# Mutating an antibody Fv against a fungal TUDOR domain protein

The target was the hypervirulence associated protein TUDOR domain-containing protein from Dikarya, or possibly one domain of it.

Target sequence: MSSPKYMEGQKVEYHPIGGEHSSRTSTSTGKIIRVITEPDAAGSARVTVNASPHDPRYEIENDNTGKRSAVKEDNIERAIE

Starting Fv: VH: EVQLVQSGPELKKPGASVKVSCKASGYTFTVYGINWVRQAPGQGLEWMGWIITMSGEPTYADDFKGRFVFSLDTSVSTAYLQISSLKAEDTAVYYCERGPSGKNWGQGTLVTVSS VL: DIQVTQSPSSLSASVGDRVTITCITSTDIGGYLNWYQQKPGKVPKLLISGANFLQPGVPSRFSGSGSGTDFTLTISSLQPEDVATYYCLQWYKLPRTFGQGTKVEIK

Folding the sequences together gives this model.
């Protein structure tokens, strides 16, 4: 069964929404507050994400700003705890 | 298909203990936390707390710090609620619910505390 | 703790009526509010997540609105099968807090 790679409560290093993997863009750290596997609204801006079990989104609260946003799995570099 | 299956109803006397189980299936258990919600007869829903399934770290709402203990057995994808020193006011249906989305609930476990 | 005040506590309306239920929170919770329907003897069912996101399979007569502190669940045309108790839940910060519930009946 394909499943999300990261877990609720996990601290991660990640690239915010809008970053491609095209360069060494700055990363942020945050805590995963929700793993999203169905279409839903996410983040402080209530953006609709078209998540599925095979294409999850991760709602992350940024450690520095406190803002929440949903990112794709590929935007997460690593778990840091 | 995601399922949370809870243990059956319990009839207990004051002062006893009870352990309610919540067995998860259809997903990777450690990805999502488990919430516990109480509903006394004829009353509203009351969030008791939750447990991070990856770490086993519980968080309790203030009214549930003490006699209420959340635990896990990840080898069988099961969360537990234990209530010690049962009181009549603990009579309620206890629900487990997966993660913050609020979509996946167990069927509820009626715990009746009566002399 | 974030207090959630749900109103009314009960209401009675006719089939076809527009019904509104409100939840007001003590602090700004953005859109982190869910609406649940619970029929007697049944588990709560999620209707709307994130204030306004209608769940699959929920009839389109249900809608949610609001952001910040003021939230509304609307049933545009009440049907007999909508007889239930409705709860809101804030999940912005722990502890999560439910509203007291609104019992909806057909008169």

The site spanned strands and loops of the target. The heavy chain (HC) covered target Ser3 to Gln10 and Arg34 to Glu38. The light chain (LC) met target Ile33, Arg34, the stretch from Pro39 to Arg46, and the strand residues Glu59 and Arg68. Binder residues are marked HC or LC, and numbering is sequential along each chain.

All structures and outcomes here were computed from models of the interface, and none was measured. Each variant was built on, and compared with, the parent sequence, meaning the best design up to that point.

## 1. LC Lys93→Arg

The model suggested that LC Lys93→Arg did not appreciably affect recognition of the target. In CDR-L3, the lysine had no stable partner, whereas the arginine formed a salt bridge with target Glu61. It also lay near target Arg68, so repulsion may have offset the attraction. The parent sequence was retained.

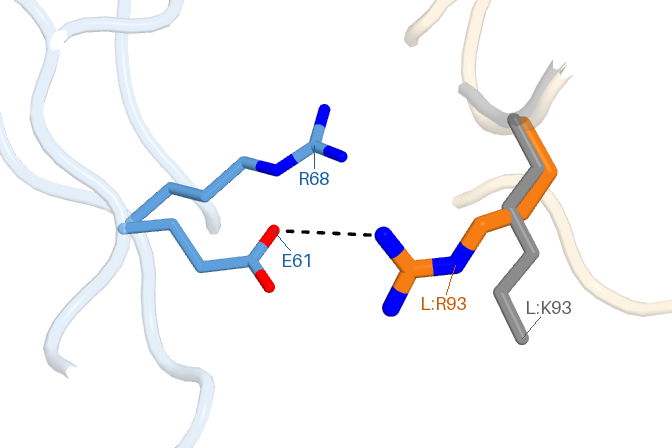
LC Lys93→Arg beside target Glu61 and Arg68, with the old side chain in gray, the new one in orange and target residues in blue. Throughout, dashed lines are the polar contacts of just the one model drawn; the discussion ignores those that don't recur across predictions.

## 2. LC Gly30→Asp

Predicted affinity with LC Gly30→Asp showed no real departure from the parent sequence. Where the CDR-L1 glycine had made no lasting contact, aspartate rested against target Ser44 and hydrogen bonded to it. Elsewhere, HC Thr30 gained packing with target Met7 and LC Tyr32 with target Gly43, while HC Lys103 lost its packing against target Glu38. These changes brought no net benefit, and the variant was set aside.

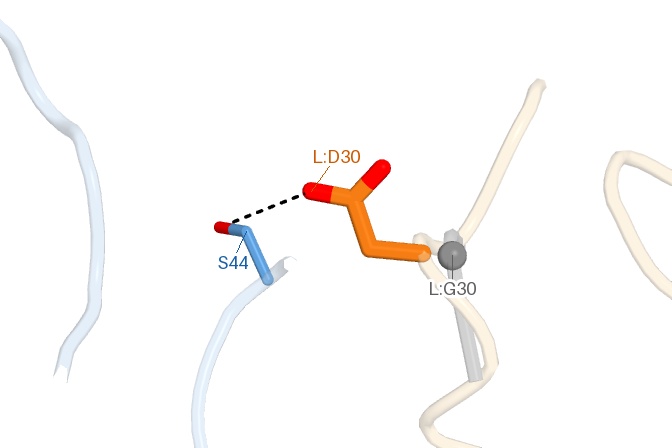
LC Gly30→Asp beside target Ser44.

## 3. LC Phe53→Leu

With LC Phe53→Leu, predicted binding deteriorated relative to the parent sequence. The CDR-L2 phenylalanine had lain against target Pro39, Asp40 and Ala41. The variant could not be placed reliably, so its contacts were unknown, but a smaller, branched side chain may have covered this patch less well than a flat ring. Phenylalanine stayed.

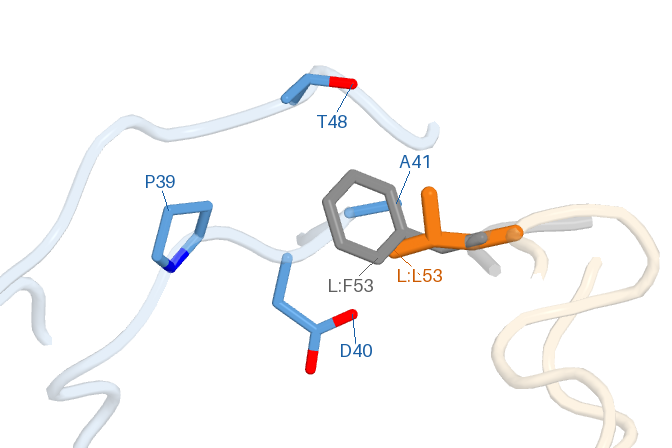
LC Phe53→Leu with target Pro39, Asp40, Ala41 and Thr48.

## 4. HC Tyr32→Gly / HC Lys103→Phe / LC Gly31→Gln / LC Tyr92→Glu

Together, these mutations compromised predicted affinity, and no dependable complex emerged. In the parent sequence, HC Tyr32 had contacted target Glu8, Val35 and Thr37, and HC Lys103 had formed a salt bridge with target Glu38. LC Gly31 had grazed target Arg46, and LC Tyr92 had engaged target Arg68. Removing aromatic rings and a charge pair plausibly hurt, but no single mutation could be blamed. None was kept.

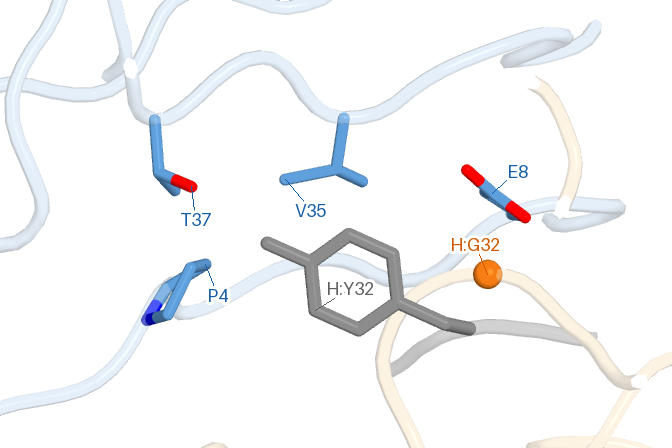
HC Tyr32→Gly with target Pro4, Glu8, Val35 and Thr37, the variant overlaid on the parent's pose.

## 5. HC Thr30→Ile / LC Gly30→Asp / LC Asn52→Glu / LC Lys93→Arg

Introducing these mutations raised the binder's predicted affinity. In CDR-H1, HC Ile30 packed against target Met7, which threonine had only brushed. LC Asp30 hydrogen bonded to target Ser44, and LC Arg93 again paired with target Glu61 near target Arg68. LC Glu52, like the asparagine before it, scarcely reached target Arg46. HC Tyr32 lost its hydrogen bond to target Thr37.

Because LC Asp30 and LC Arg93 had each been neutral alone, the hydrophobic pairing of isoleucine with methionine was an appealing explanation, though LC Glu52 or a combined effect could not be excluded. This variant became the parent sequence.

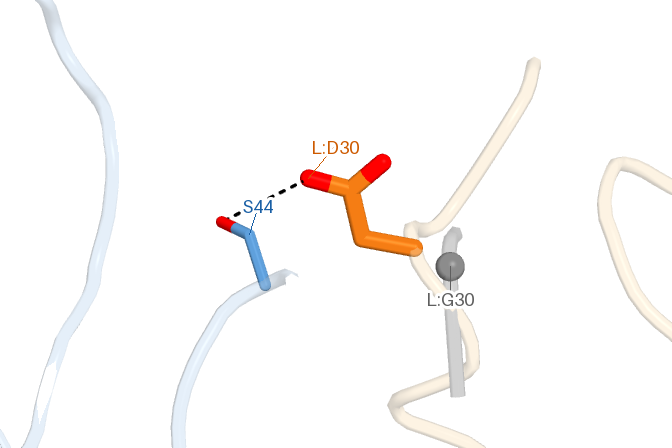
LC Gly30→Asp in the combined variant, with target Ser44.

## 6. HC Ser55→Asn

The computed effect of HC Ser55→Asn was improved target engagement. Neither residue at this CDR-H2 position made a persistent contact with the target, so the contacts did not explain the gain. An influence on loop shape was one possibility. The mutation was carried into the parent sequence.

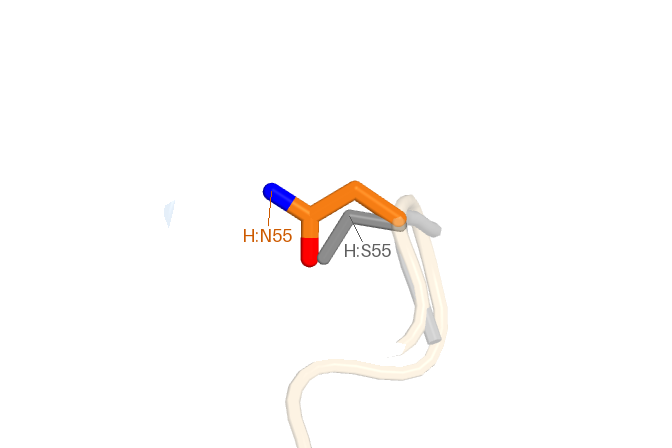
HC Ser55→Asn, with no target residue near enough to be drawn.

## 7. LC Arg93→Lys

The model suggested that the reversion LC Arg93→Lys left recognition about the same. Lysine gave up both the salt bridge with target Glu61 and the proximity to positively charged target Arg68. As in variant 1, the attraction and repulsion seemed roughly to cancel. The parent sequence kept arginine.

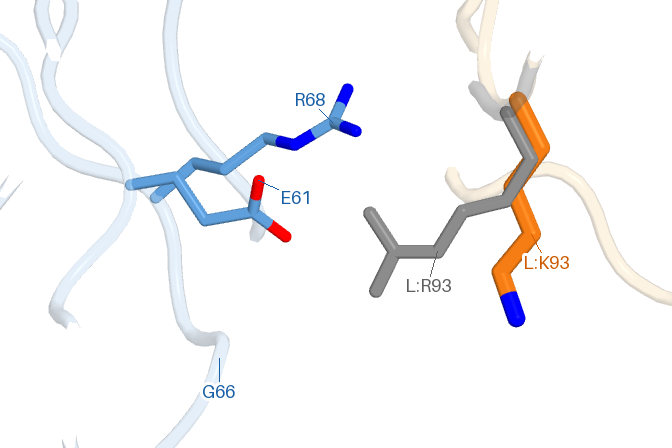
LC Arg93→Lys with target Glu61, Gly66 and Arg68.

## 8. HC Gly99→Leu

Predicted affinity with HC Gly99→Leu showed a steep decline from the parent sequence. The CDR-H3 glycine had only skimmed target Glu8. Leucine pressed against that residue, and HC Val31 lost its packing with target Met7. Nonpolar bulk beside a carboxylate may have been unfavorable and may also have displaced CDR-H1. Glycine was retained.

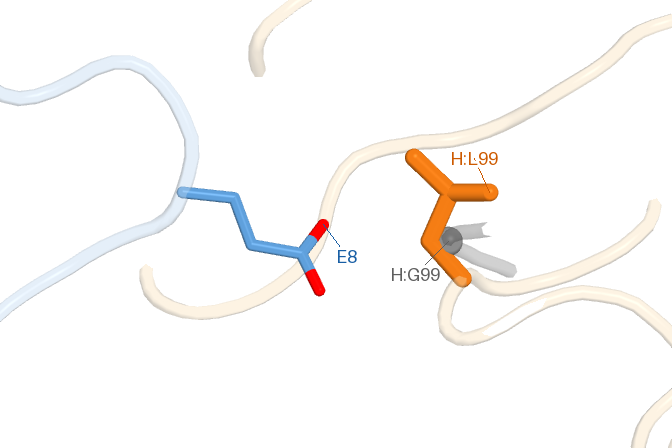
HC Gly99→Leu beside target Glu8.

## 9. LC Phe53→Lys

With LC Phe53→Lys, modelled binding persisted essentially unchanged. Ring packing against target Pro39 and Asp40 gave way to a hydrogen bond with the proline's backbone and a salt bridge with the aspartate. LC Asp30 gained packing with target Ser44, while LC Ser49 lost its hydrogen bond to target Asp40 and HC Lys103 its packing with target Glu38. Polar contacts, which leucine could not offer, apparently compensated for the ring. The parent sequence stood.

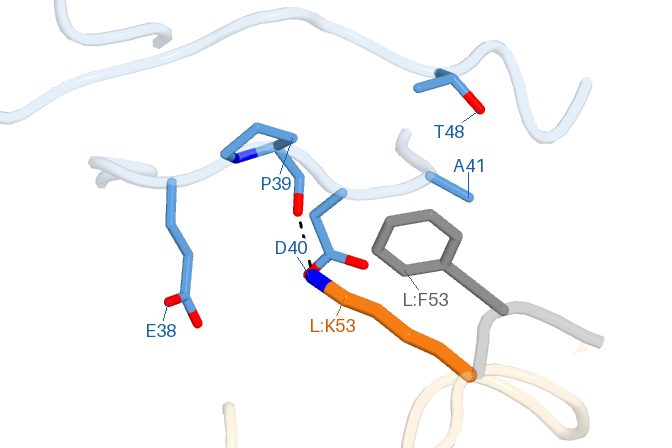
LC Phe53→Lys with target Glu38, Pro39, Asp40, Ala41 and Thr48.

## 10. HC Tyr32→Glu / HC Pro100→Ile / LC Asp30→Glu / LC Tyr92→Asp

These mutations severely compromised predicted affinity. HC Glu32 lost the tyrosine's contact with target Val35 and put a negative charge beside target Glu8. HC Ile100 still lay against target Arg34, LC Glu30 hydrogen bonded to target Ser44, and LC Asp92 traded packing for a salt bridge with target Arg68 while keeping the backbone hydrogen bond.

HC Arg98 gained polar contacts with target Thr37 and Glu38, but HC Ile52 parted from target Gly9 and LC Tyr32 from target Gly43. Repulsion at target Glu8 was a plausible cause, though it was not isolated. The variant was dropped despite its new salt bridges.

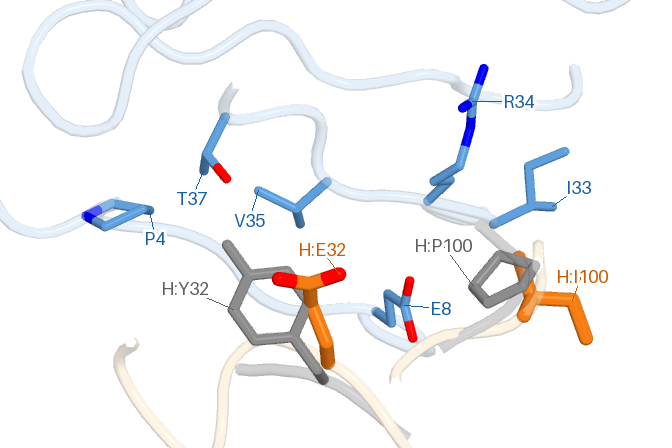
HC Tyr32→Glu / HC Pro100→Ile with target Pro4, Glu8, Ile33, Arg34, Val35 and Thr37.

## 11. LC Trp91→Phe

Introducing LC Trp91→Phe lowered the expected affinity. The CDR-L3 tryptophan had leaned on target Arg34, whereas phenylalanine found no consistent partner. HC Pro100 gained contact with target Glu8, and LC Tyr32 lost contact with target Gly43. The larger indole probably reached the arginine where a phenyl ring fell short. Tryptophan stayed.

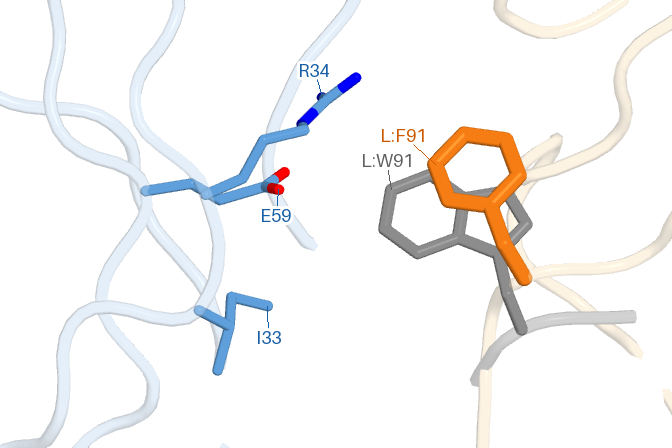
LC Trp91→Phe with target Ile33, Arg34 and Glu59.

## 12. LC Tyr32→Leu

The computed effect of LC Tyr32→Leu was greatly reduced target engagement. This CDR-L1 tyrosine had nestled among target Gly43, Arg46, Glu59 and Arg68, hydrogen bonding to the glutamate. The variant gave no trustworthy structure of the complex, but leucine lacked both the ring and the hydroxyl that probably suited this polar surface. The mutation was discarded.

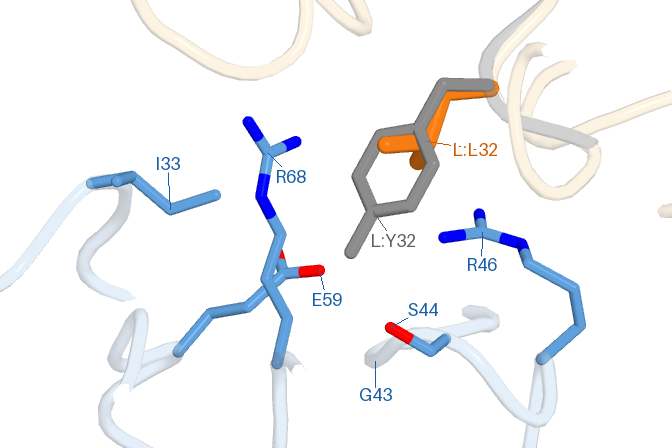
LC Tyr32→Leu overlaid on the parent's pose, with target Ile33, Gly43, Ser44, Arg46, Glu59 and Arg68.

## 13. LC Gly31→Asp

The model suggested that LC Gly31→Asp strongly hindered recognition. The glycine had sat just within reach of target Arg46, so an acid might have looked complementary, yet no reliable binding arrangement was found. CDR-L1 may have needed glycine's small size or backbone freedom here. The parent sequence was unchanged.

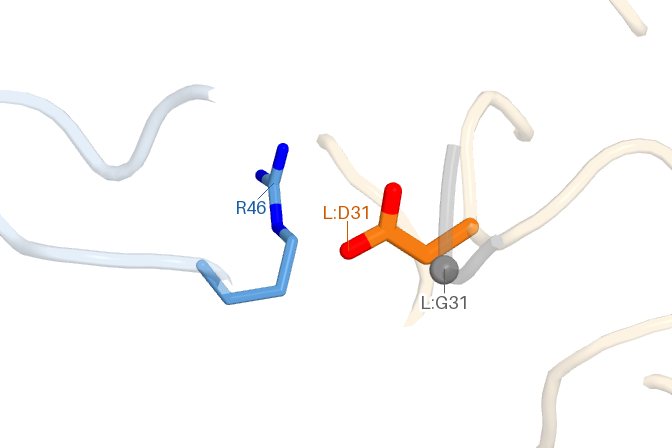
LC Gly31→Asp beside target Arg46.

## 14. HC Thr28→Ser / HC Met54→Leu / LC Tyr32→Gln / LC Tyr92→Glu

Predicted affinity for this combination fell far below that of the parent sequence, and its placement on the target was uncertain. Previously, HC Thr28 had lightly touched target Ser3, HC Met54 had lain against target Met7 and Gln10, and both LC tyrosines had contacted target Arg68. Variant 12 made the loss of LC Tyr32 a likely contributor, although the other mutations could have added to the cost. None was carried forward.

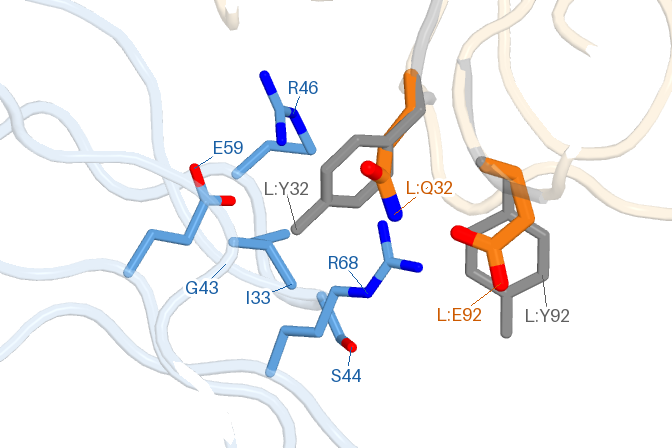
LC Tyr32→Gln / LC Tyr92→Glu overlaid on the parent's pose, with target Ile33, Gly43, Ser44, Arg46, Glu59 and Arg68.

## 15. HC Met54→Phe

With HC Met54→Phe, predicted binding improved over the parent sequence. The CDR-H2 phenylalanine preserved methionine's contacts with target Met7 and Gln10 and extended them to target Gly9. A flat, rigid ring probably fitted well over the backbone that glycine left exposed. This variant became the parent sequence.

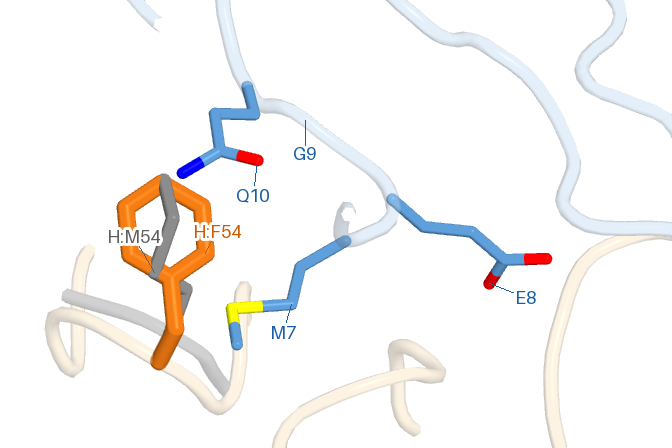
HC Met54→Phe with target Met7, Glu8, Gly9 and Gln10.

## 16. HC Thr28→Ser / HC Ile30→Leu / HC Gly33→Leu / HC Phe54→Gln

These mutations sharply compromised predicted affinity and left no convincing complex. In the parent sequence, HC Thr28 had hydrogen bonded to target Ser3, and the HC Gly33 backbone to target Glu8. HC Ile30 and HC Phe54 had both covered target Met7. Crowding near target Glu8 and loss of the ring were both credible causes, but they could not be separated. The variant was dropped.

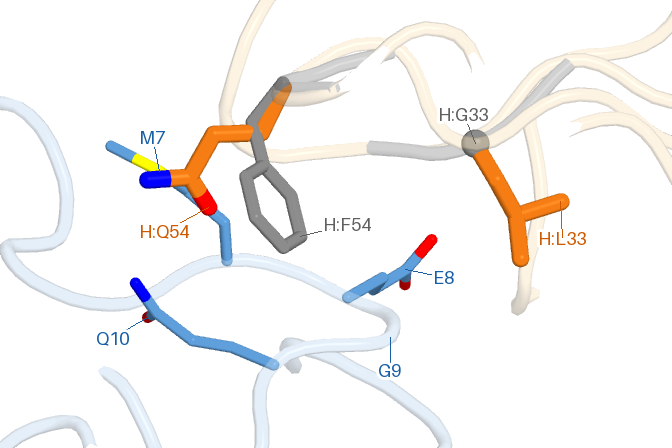
HC Phe54→Gln / HC Gly33→Leu overlaid on the parent's pose, with target Met7, Glu8, Gly9 and Gln10.

## 17. HC Val31→Leu

Introducing HC Val31→Leu lowered predicted affinity by a wide margin. In CDR-H1, leucine kept the contact with target Pro4 and the backbone hydrogen bond with target Glu8, but lost valine's packing against target Met7 and Val35. Packing also disappeared between HC Tyr32 and target Glu8, and between HC Ile52 and target Gly9.

New contacts from HC Trp50 and HC Pro100 to target Glu8, and from LC Phe53 to target Ala41, did not compensate. The longer side chain seemed to unsettle a closely fitted region. Valine was retained.

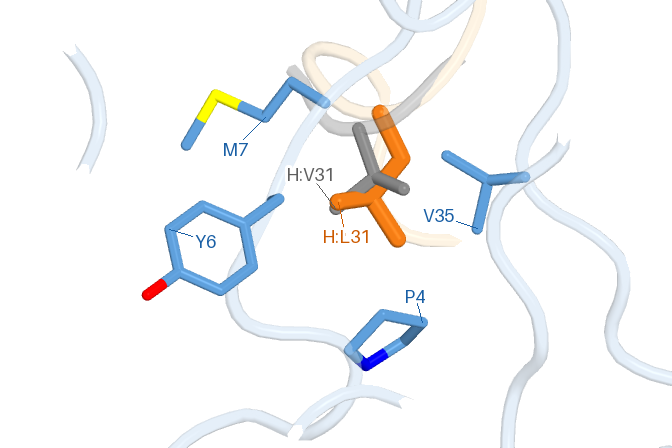
HC Val31→Leu with target Pro4, Tyr6, Met7 and Val35.

## The final design

Variant 15 was the best overall, with predicted binding far better than that of the starting Fv and a confidently modelled interface. It carried HC Thr30→Ile / HC Met54→Phe / HC Ser55→Asn / LC Gly30→Asp / LC Asn52→Glu / LC Lys93→Arg.

Final Fv: VH: EVQLVQSGPELKKPGASVKVSCKASGYTFIVYGINWVRQAPGQGLEWMGWIITFNGEPTYADDFKGRFVFSLDTSVSTAYLQISSLKAEDTAVYYCERGPSGKNWGQGTLVTVSS VL: DIQVTQSPSSLSASVGDRVTITCITSTDIDGYLNWYQQKPGKVPKLLISGAEFLQPGVPSRFSGSGSGTDFTLTISSLQPEDVATYYCLQWYRLPRTFGQGTKVEIK

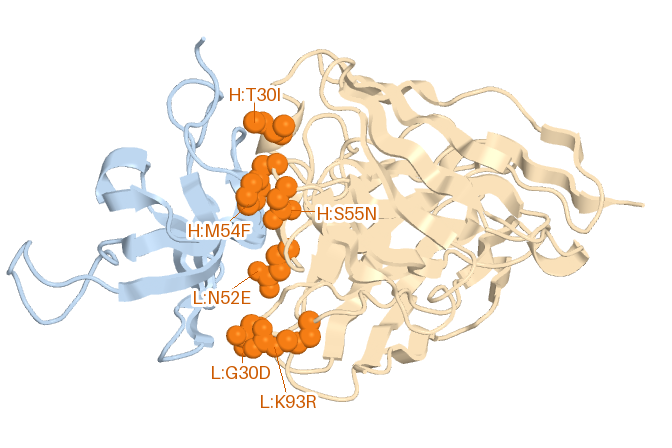
The whole final complex, with the target in pale blue, the binder in pale orange and side chains that differ from the start as orange spheres.

## What this target wants from a binder

On the HC side, the predictions favored a close hydrophobic fit around target Met7, with compact HC Val31 and aromatic HC Phe54. HC Ile30 joined that patch, although its benefit was never isolated, and HC Tyr32 was replaced only in combinations, both of which fared worse. HC Asn55 was favored without an evident contact.

On the LC side, they favored large aromatics against the target's charged strand residues: LC Tyr32 at target Glu59 and Arg68, and LC Trp91 at target Arg34. Support for LC Tyr92 came only from combined mutations. LC position 53 accepted phenylalanine or lysine beside target Pro39 and Asp40, but did worse with leucine. Extra polar contacts at LC positions 30 and 93 made little difference alone.

The predictions argued against putting leucine at HC Gly99 or aspartate at LC Gly31, where room may be scarce, and against lengthening HC Val31 or shrinking LC Tyr32 and LC Trp91. Less certainly, they disfavored an acid beside target Glu8. Overall, they rewarded a fitting shape more consistently than an added salt bridge.